# Minibinder variants against 6-carboxy-5,6,7,8-tetrahydropterin synthase

The target is bacterial 6-carboxy-5,6,7,8-tetrahydropterin synthase: MDIFRIFHLQCARRLPALPDSHPCSRMHGHSFKVELTLSGELDPKLGWVLDFADIEAAWQPLHAALDHRTLNDIAGLENPTSENLAIWLWQQLKPALPGLSQIKVMETHDSGCVYRGAP

The starting design is a 64-residue minibinder: GYYYNLPLEDLTDEFFDFAARKYDERYDREARESGLSGKELQKYMDKNFWKYVEEYYEEWKRLQ

Here is the predicted structure of the unmutated complex.
């Protein structure tokens, strides 16, 4: 059984690997949606996979570290593509959420990155 | 850290598009007028980014 929770971030970033002529080479504001998917069996007594409050509790420190921040200033996010953000988030969340099976980072309403951990 | 006191519910995609245009205009103006270029200009602009976004947010509110 999969469950999911969507979180929102509003960040600044620039993509330093791009040429100066590229619009994303300059600092800009960006809204992300982050979908966390956890996989597990139903608890036979409670009838759920996990309390959503536990997902929210694991997210809250990352929200404080990322929201309204410049991603490039965060260790490990010096080149903050949606793919690198998804990998970084996985590394932060997986220890607290062992059932984490997928992170989806949407940089627009119809485009984003899906990461399922290292093979 | 780098947290700023902006209302979270008001930082929409429409606002960020507006702010990006304003920031690019400011960037080009600073390139002409500040005597900074290259990485020095980038560091100056990066350091001031959220300050400028707050200014643009106040301007944006007046236009609504």
């Amino acid at each position: 059984m999969d469950i999911f929770r969507i979180f929102h971030l509003q960040c600044a970033r620039r993509l330093p690997a791009l040429p100066d002529s590229h619009p994303c080479s300059r600092m800009h504001g960006h809204s992300f949606k982050v979908e966390l998917t956890l996989s597990g069996e139903l608890d036979p007594k409670l009838g759920w996979v996990l309390d959503f409050a536990d997902i929210e509790a694991a997210w809250q420190p990352l929200h404080a570290a990322l929201d309204h921040r410049t991603l490039n200033d965060i260790a490990g996010l010096e080149n903050p593509t949606s793919e690198n953000l998804a990998i970084w988030l996985w590394q932060q969340l997986k220890p607290a959420l062992p059932g984490l099976s997928q992170i989806k980072v949407m940089e627009t309403h119809d485009s984003g990155c899906v990461y399922r951990g290292a093979p | 850290g780098y947290y700023y006191n902006l209302p979270l519910e008001d930082l929409t995609d429409e606002f960020f598009d507006f702010a990006a245009r304003k920031y690019d205009e400011r960037y080009d103006r600073e390139a002409r007028e500040s005597g900074l270029s290259g990485k020095e200009l980038q560091k100056y602009m990066d350091k001031n980014f959220w300050k400028y976004v707050e200014e643009y947010y106040e301007e944006w509110k007046r236009l609504q």

The site includes target strand residues Gln10 to Ala12 and His28 to Ser31, and loops carrying Arg14, Arg26, Met27 and His68 to Thr70. The binder meets it with an N-terminal loop and two helices. All structures and binding changes here are computed predictions, not measurements.

## The first helix against the target strands

Binder Phe16 rests against target Gln10, Gly29 and His30. What is the expected effect of p.Phe16Trp?

It is expected to enhance binding greatly, and it is carried forward. Trp16 keeps the packing on target Gly29 and His30 and hydrogen-bonds to Gln10. Its indole probably suits this patch by combining a broad face with a hydrogen-bond donor.

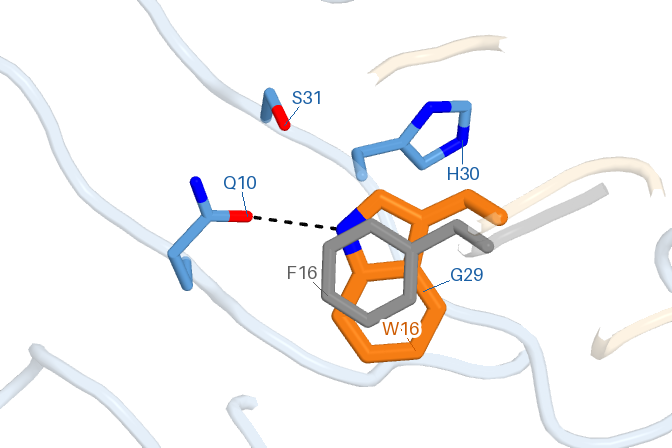
p.Phe16Trp beside target Gln10, Gly29, His30 and Ser31, with the old side chain gray, the new one orange and target residues blue. Dashes in these pictures mark polar contacts in a single prediction; only those that persist from model to model count as bonds in the text.

With Trp16 holding those contacts, is complex formation favoured or disfavoured by p.Trp16Tyr?

It is strongly disfavoured in the prediction, so tryptophan stays. Tyr16 makes the same contacts, but binder Leu6 leaves target His68 and binder Leu8 loses its backbone hydrogen bond to target Gln10. A donor alone seems insufficient, and ring size or shape may matter too.

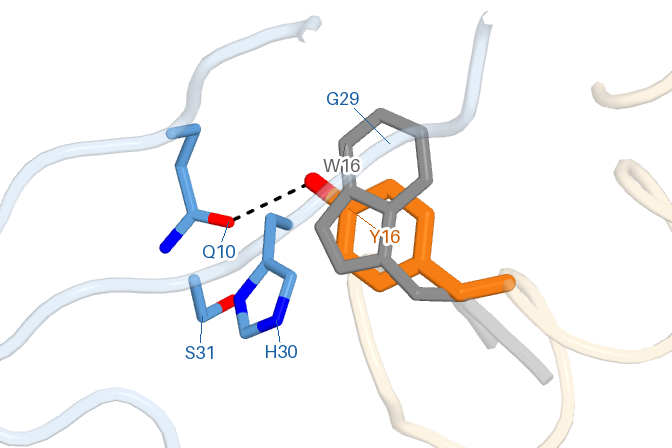
p.Trp16Tyr beside target Gln10, Gly29, His30 and Ser31.

## Around the target loops

Binder Tyr2, in the loop, leans on target Arg69. Would p.Tyr2Arg raise or lower binding relative to the best design so far?

Neither: predicted binding is about the same, and the edit is not kept. Arg2 finds no lasting partner, suggesting that the tyrosine contact contributes little.

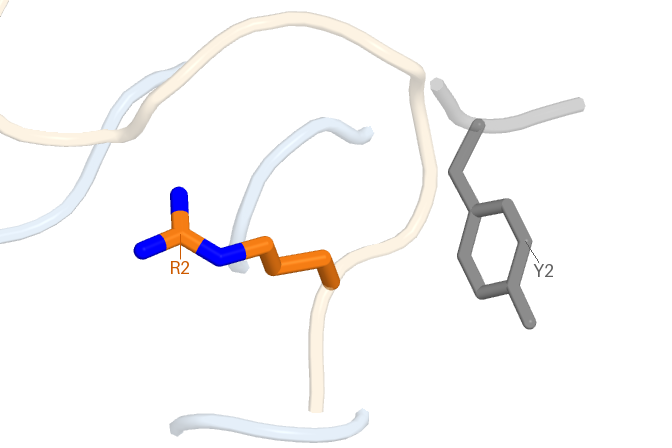
p.Tyr2Arg, with the old binder overlaid on the new pose.

Binder Tyr3 grazes target His68, while Phe49 in the second helix lies against target Ala12, Met27 and His28. Does p.Tyr3Leu/p.Phe49Ser strengthen binding?

No, predicted binding gets much weaker, and both edits are dropped. The variant cannot be placed reliably on the target. Losing the Phe49 ring is a plausible cause, but the two effects cannot be separated.

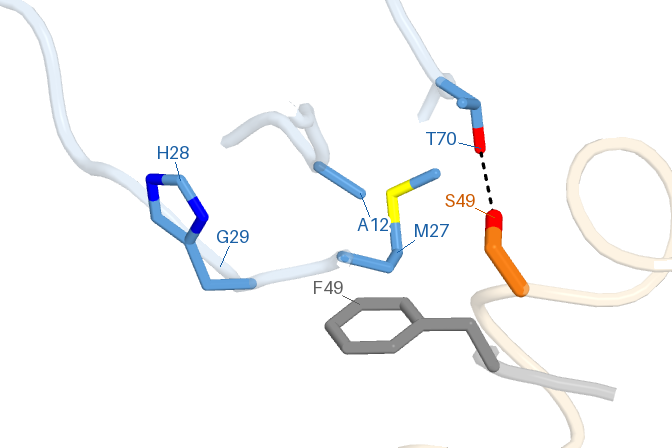
p.Phe49Ser with target Ala12, Met27, His28, Gly29 and Thr70.

Binder Tyr27, in the first helix, lies against target Arg26. How does predicted affinity change with p.Tyr27Phe?

It falls, and tyrosine stays. Phe27 still touches the arginine, so the contacts do not explain the apparent value of the hydroxyl.

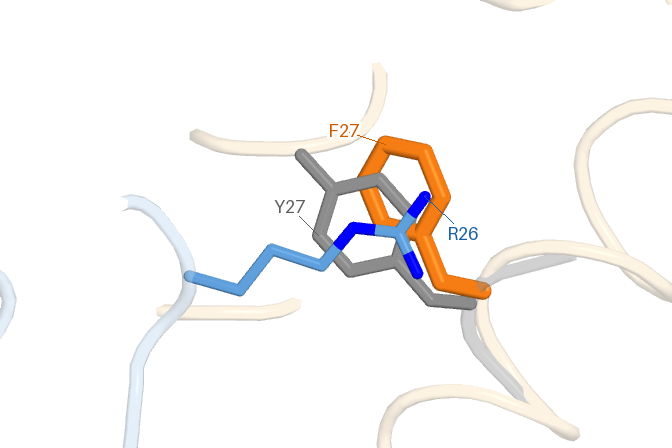
p.Tyr27Phe beside target Arg26.

Binder Leu6 meets target His68 through packing and a backbone hydrogen bond, and Tyr23 in the first helix rests on target Met27. What should p.Leu6Asn/p.Tyr23Met do?

It is expected to diminish binding greatly and is set aside. Asn6 has no stable contact, Met23 only brushes target Met27, and binder Asp28 loses its salt bridge to target Arg26. Poorer packing at either edited position could be responsible.

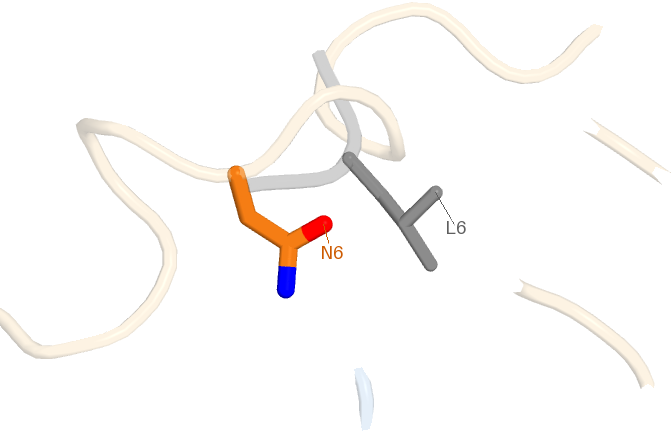
p.Leu6Asn, with the old binder overlaid on the new pose.

Is complex formation favoured by p.Tyr27Glu, which replaces the ring lying on target Arg26 with an acid?

It is predicted to be strongly disfavoured, and Tyr27 remains. Glu27 forms a salt bridge with the arginine, but this apparently cannot replace tyrosine's packing.

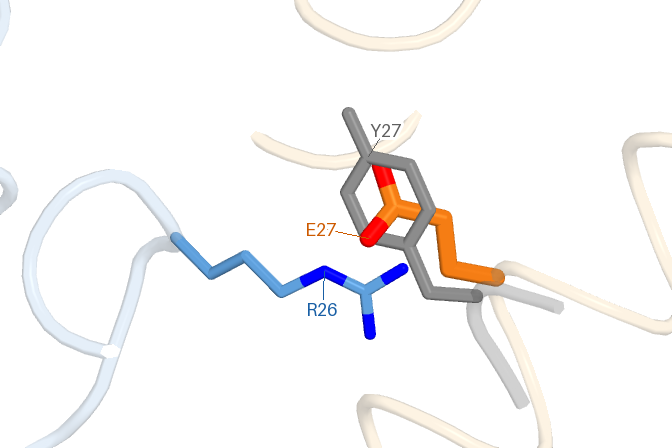
p.Tyr27Glu beside target Arg26.

Binder loop residue Leu11 touches target Gln10 and His68, with backbone hydrogen bonds to Gln10 and Ser31. Would p.Leu11Gln raise or lower binding?

Neither: binding is expected to stay about level, and leucine is retained. Gln11 keeps the Gln10 packing and Ser31 bond and hydrogen-bonds to target His68. Contacts lost at binder Leu6 and Leu8 may offset that gain.

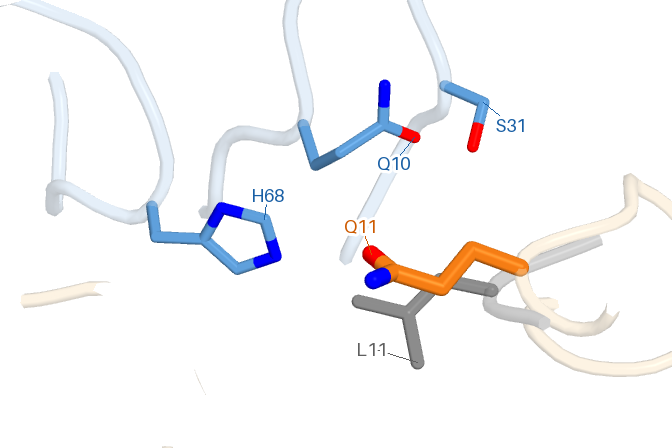
p.Leu11Gln with target Gln10, Ser31 and His68.

## The second helix and its partners

Binder Asp46 forms a salt bridge with target Arg14 and touches Met27. Does p.Asp46Pro strengthen binding?

No, modelled binding gets much weaker, so aspartate stays. Pro46 still touches the methionine but loses the salt bridge. Lacking a backbone NH, proline may also distort the helix.

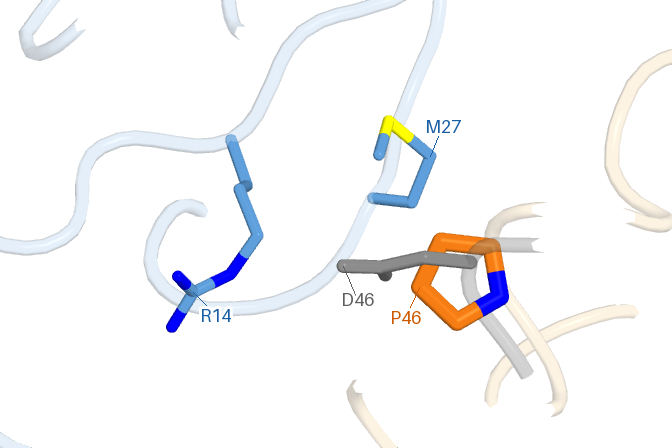
p.Asp46Pro with target Arg14 and Met27.

One turn beyond that salt bridge, binder Trp50 nestles against target Cys11, Ala12, His68 and Arg69 and hydrogen-bonds to Thr70. How does predicted affinity respond to p.Asp46Ile/p.Trp50Tyr?

It falls sharply, and the pair is discarded. No dependable bound arrangement emerges. Losing the charge, the indole or both could account for this.

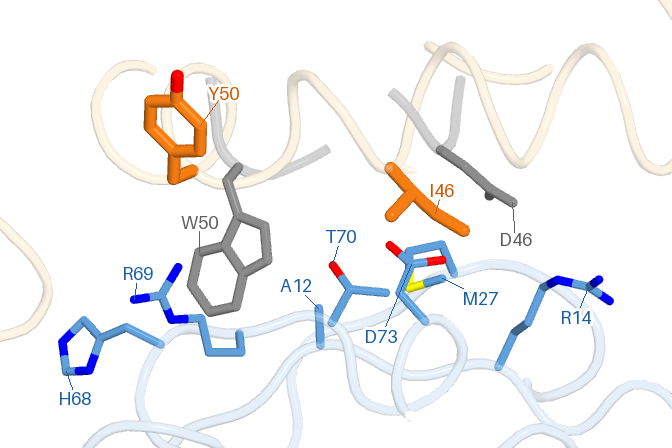
p.Asp46Ile/p.Trp50Tyr with target Ala12, Arg14, Met27 and His68 to Thr70.

What is expected of p.Tyr2Leu/p.Trp50Thr, which replaces that same tryptophan and the tyrosine on target Arg69?

It is expected to diminish binding, and neither edit is kept. Thr50 makes no persistent contact, while Leu2 settles against target Ala12, His68 and Arg69, pairing backbones with His68. The leucine may partly cover the surface that tryptophan vacates.

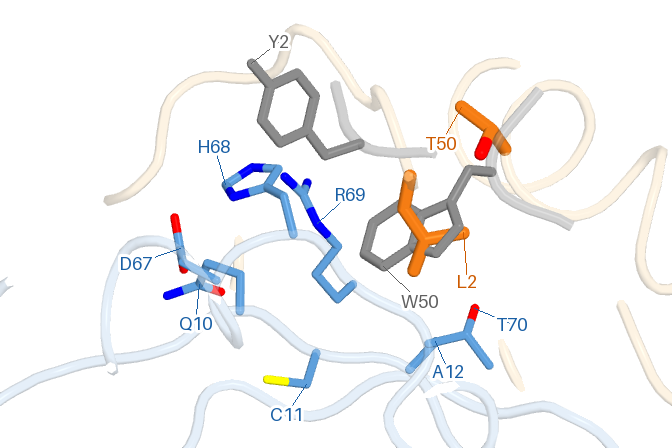
p.Tyr2Leu/p.Trp50Thr with target Gln10 to Ala12 and Asp67 to Thr70.

## Around target Arg26

Binder Asp28, in the first helix, forms a salt bridge with target Arg26. Is complex formation favoured or disfavoured by p.Asp28Trp?

It is computed to be strongly disfavoured, so Asp28 stays. Trp28 only skims the arginine, suggesting that bulk is no substitute for charge here.

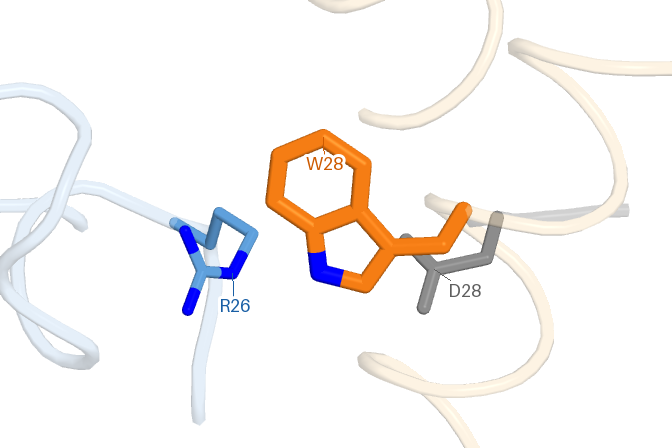
p.Asp28Trp beside target Arg26.

Binder Tyr27 and Asp28 both engage target Arg26. Would p.Tyr27Arg/p.Asp28Thr raise or lower binding?

Lower it, according to the prediction, and the best design so far stands. Arg27 still lies against the target arginine, but Thr28 disengages. The missing salt bridge and the added positive charge may both contribute.

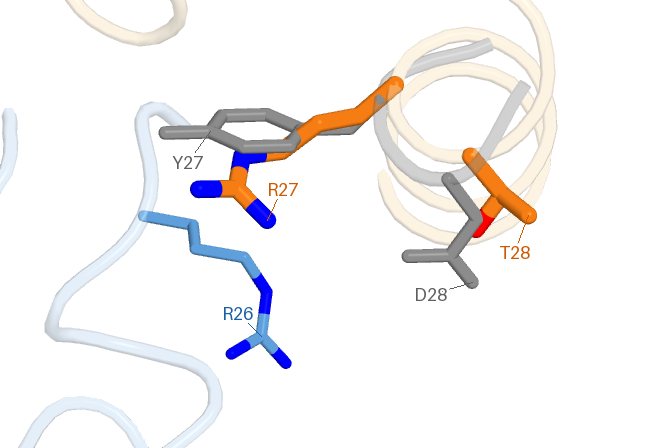
p.Tyr27Arg/p.Asp28Thr beside target Arg26.

## Around target His68 and Arg14

Binder loop residue Leu8 touches target Gln10 and His68 and has a backbone hydrogen bond to Gln10. Does p.Leu8Asp strengthen binding?

Yes, it strengthens predicted binding and joins Trp16 in the best design so far. Asp8 gives up those contacts and sits near the like-charged target Asp67, so the contacts do not explain the gain.

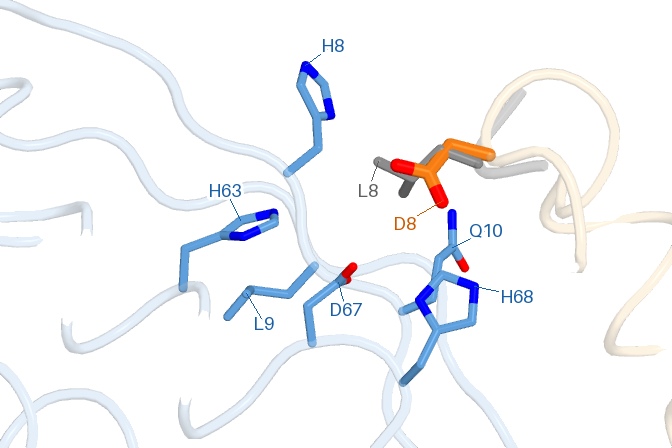
p.Leu8Asp with target Gln10, Asp67 and His68.

Binder Gln42, in the second helix, rests against target Arg14. What happens to predicted affinity with p.Gln42Ile?

It falls, and glutamine stays. Ile42 still touches the arginine, but a polar amide probably suits that charged neighbour better than a branched hydrocarbon does.

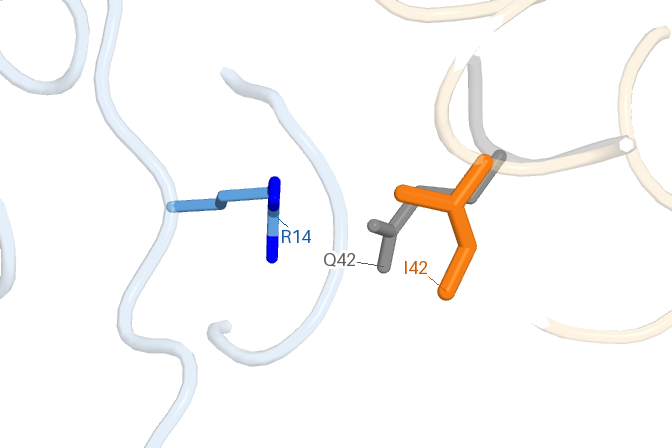
p.Gln42Ile beside target Arg14.

In the best design so far, neither Tyr2 nor Tyr4 holds on to the target. What is the expected effect of p.Tyr2Arg/p.Tyr4Ser?

It is expected to enhance binding, and both edits are carried forward. Arg2 forms a salt bridge with target Asp67, and both new residues hydrogen-bond to target His68. Between them, binder Tyr3 pairs backbones with His68, touches target Thr70 and hydrogen-bonds to target Asp73. The loop appears to seat more fully. Since p.Tyr2Arg alone is neutral in the Leu8 background, the gain cannot be assigned to either edit.

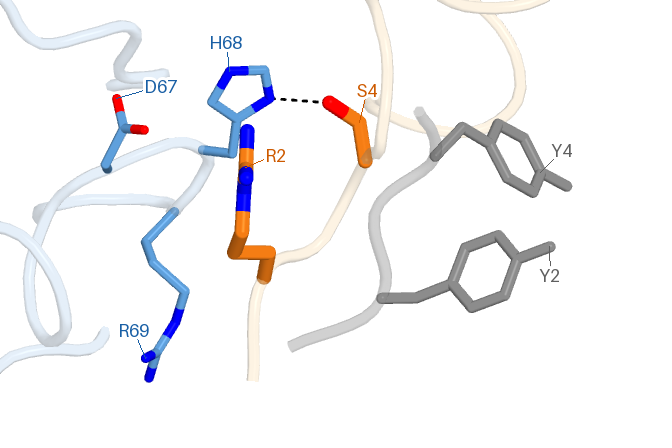
p.Tyr2Arg/p.Tyr4Ser with target Asp67, His68 and Arg69, the old binder overlaid on the new pose.

Binder Tyr3 now engages target His68, Arg69, Thr70 and Asp73, while binder Tyr27 still lies on target Arg26. Is complex formation favoured by p.Tyr3Asp/p.Tyr27Glu?

It is predicted to be strongly disfavoured, and both tyrosines stay. Asp3 keeps the backbone pairing and Arg69 contact but puts negative charge near target Asp73, while Glu27 again bridges to target Arg26. Because p.Tyr27Glu is very costly alone, the share due to Asp3 is uncertain.

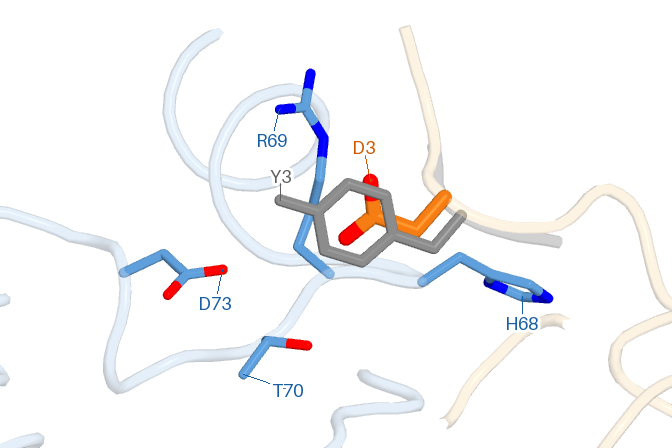
p.Tyr3Asp with target His68, Arg69, Thr70 and Asp73.

## The whole interface

The best design overall carries p.Tyr2Arg/p.Tyr4Ser/p.Leu8Asp/p.Phe16Trp and is predicted to bind far better than the start: GRYSNLPDEDLTDEFWDFAARKYDERYDREARESGLSGKELQKYMDKNFWKYVEEYYEEWKRLQ

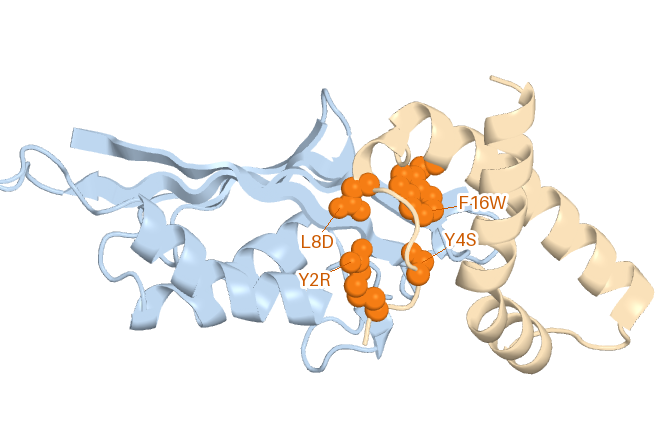
The final complex, with the target pale blue, the binder pale orange and side chains that differ from the start as orange spheres.

What does this target want from a binder?

In the first helix, the predictions favour tryptophan at position 16, covering target Gly29 to Ser31 and hydrogen-bonding to Gln10. They also favour tyrosine at 27 and aspartate at 28, offering target Arg26 both packing and opposite charge. In the second helix, they favour polar Gln42 and acidic Asp46 beside target Arg14. The binder's aromatic Tyr23, Phe49 and Trp50 look worth keeping, though that evidence comes from paired edits.

In the binder's loop, the favoured combination is Arg2, Ser4 and Asp8 with Tyr3 retained, all hydrogen-bonding to target His68 in the final model. Position 11 tolerates leucine or glutamine.

The predictions argue against smaller rings at binder position 16, phenylalanine or glutamate at 27, bulk in place of charge at 28, isoleucine at 42 and proline at 46.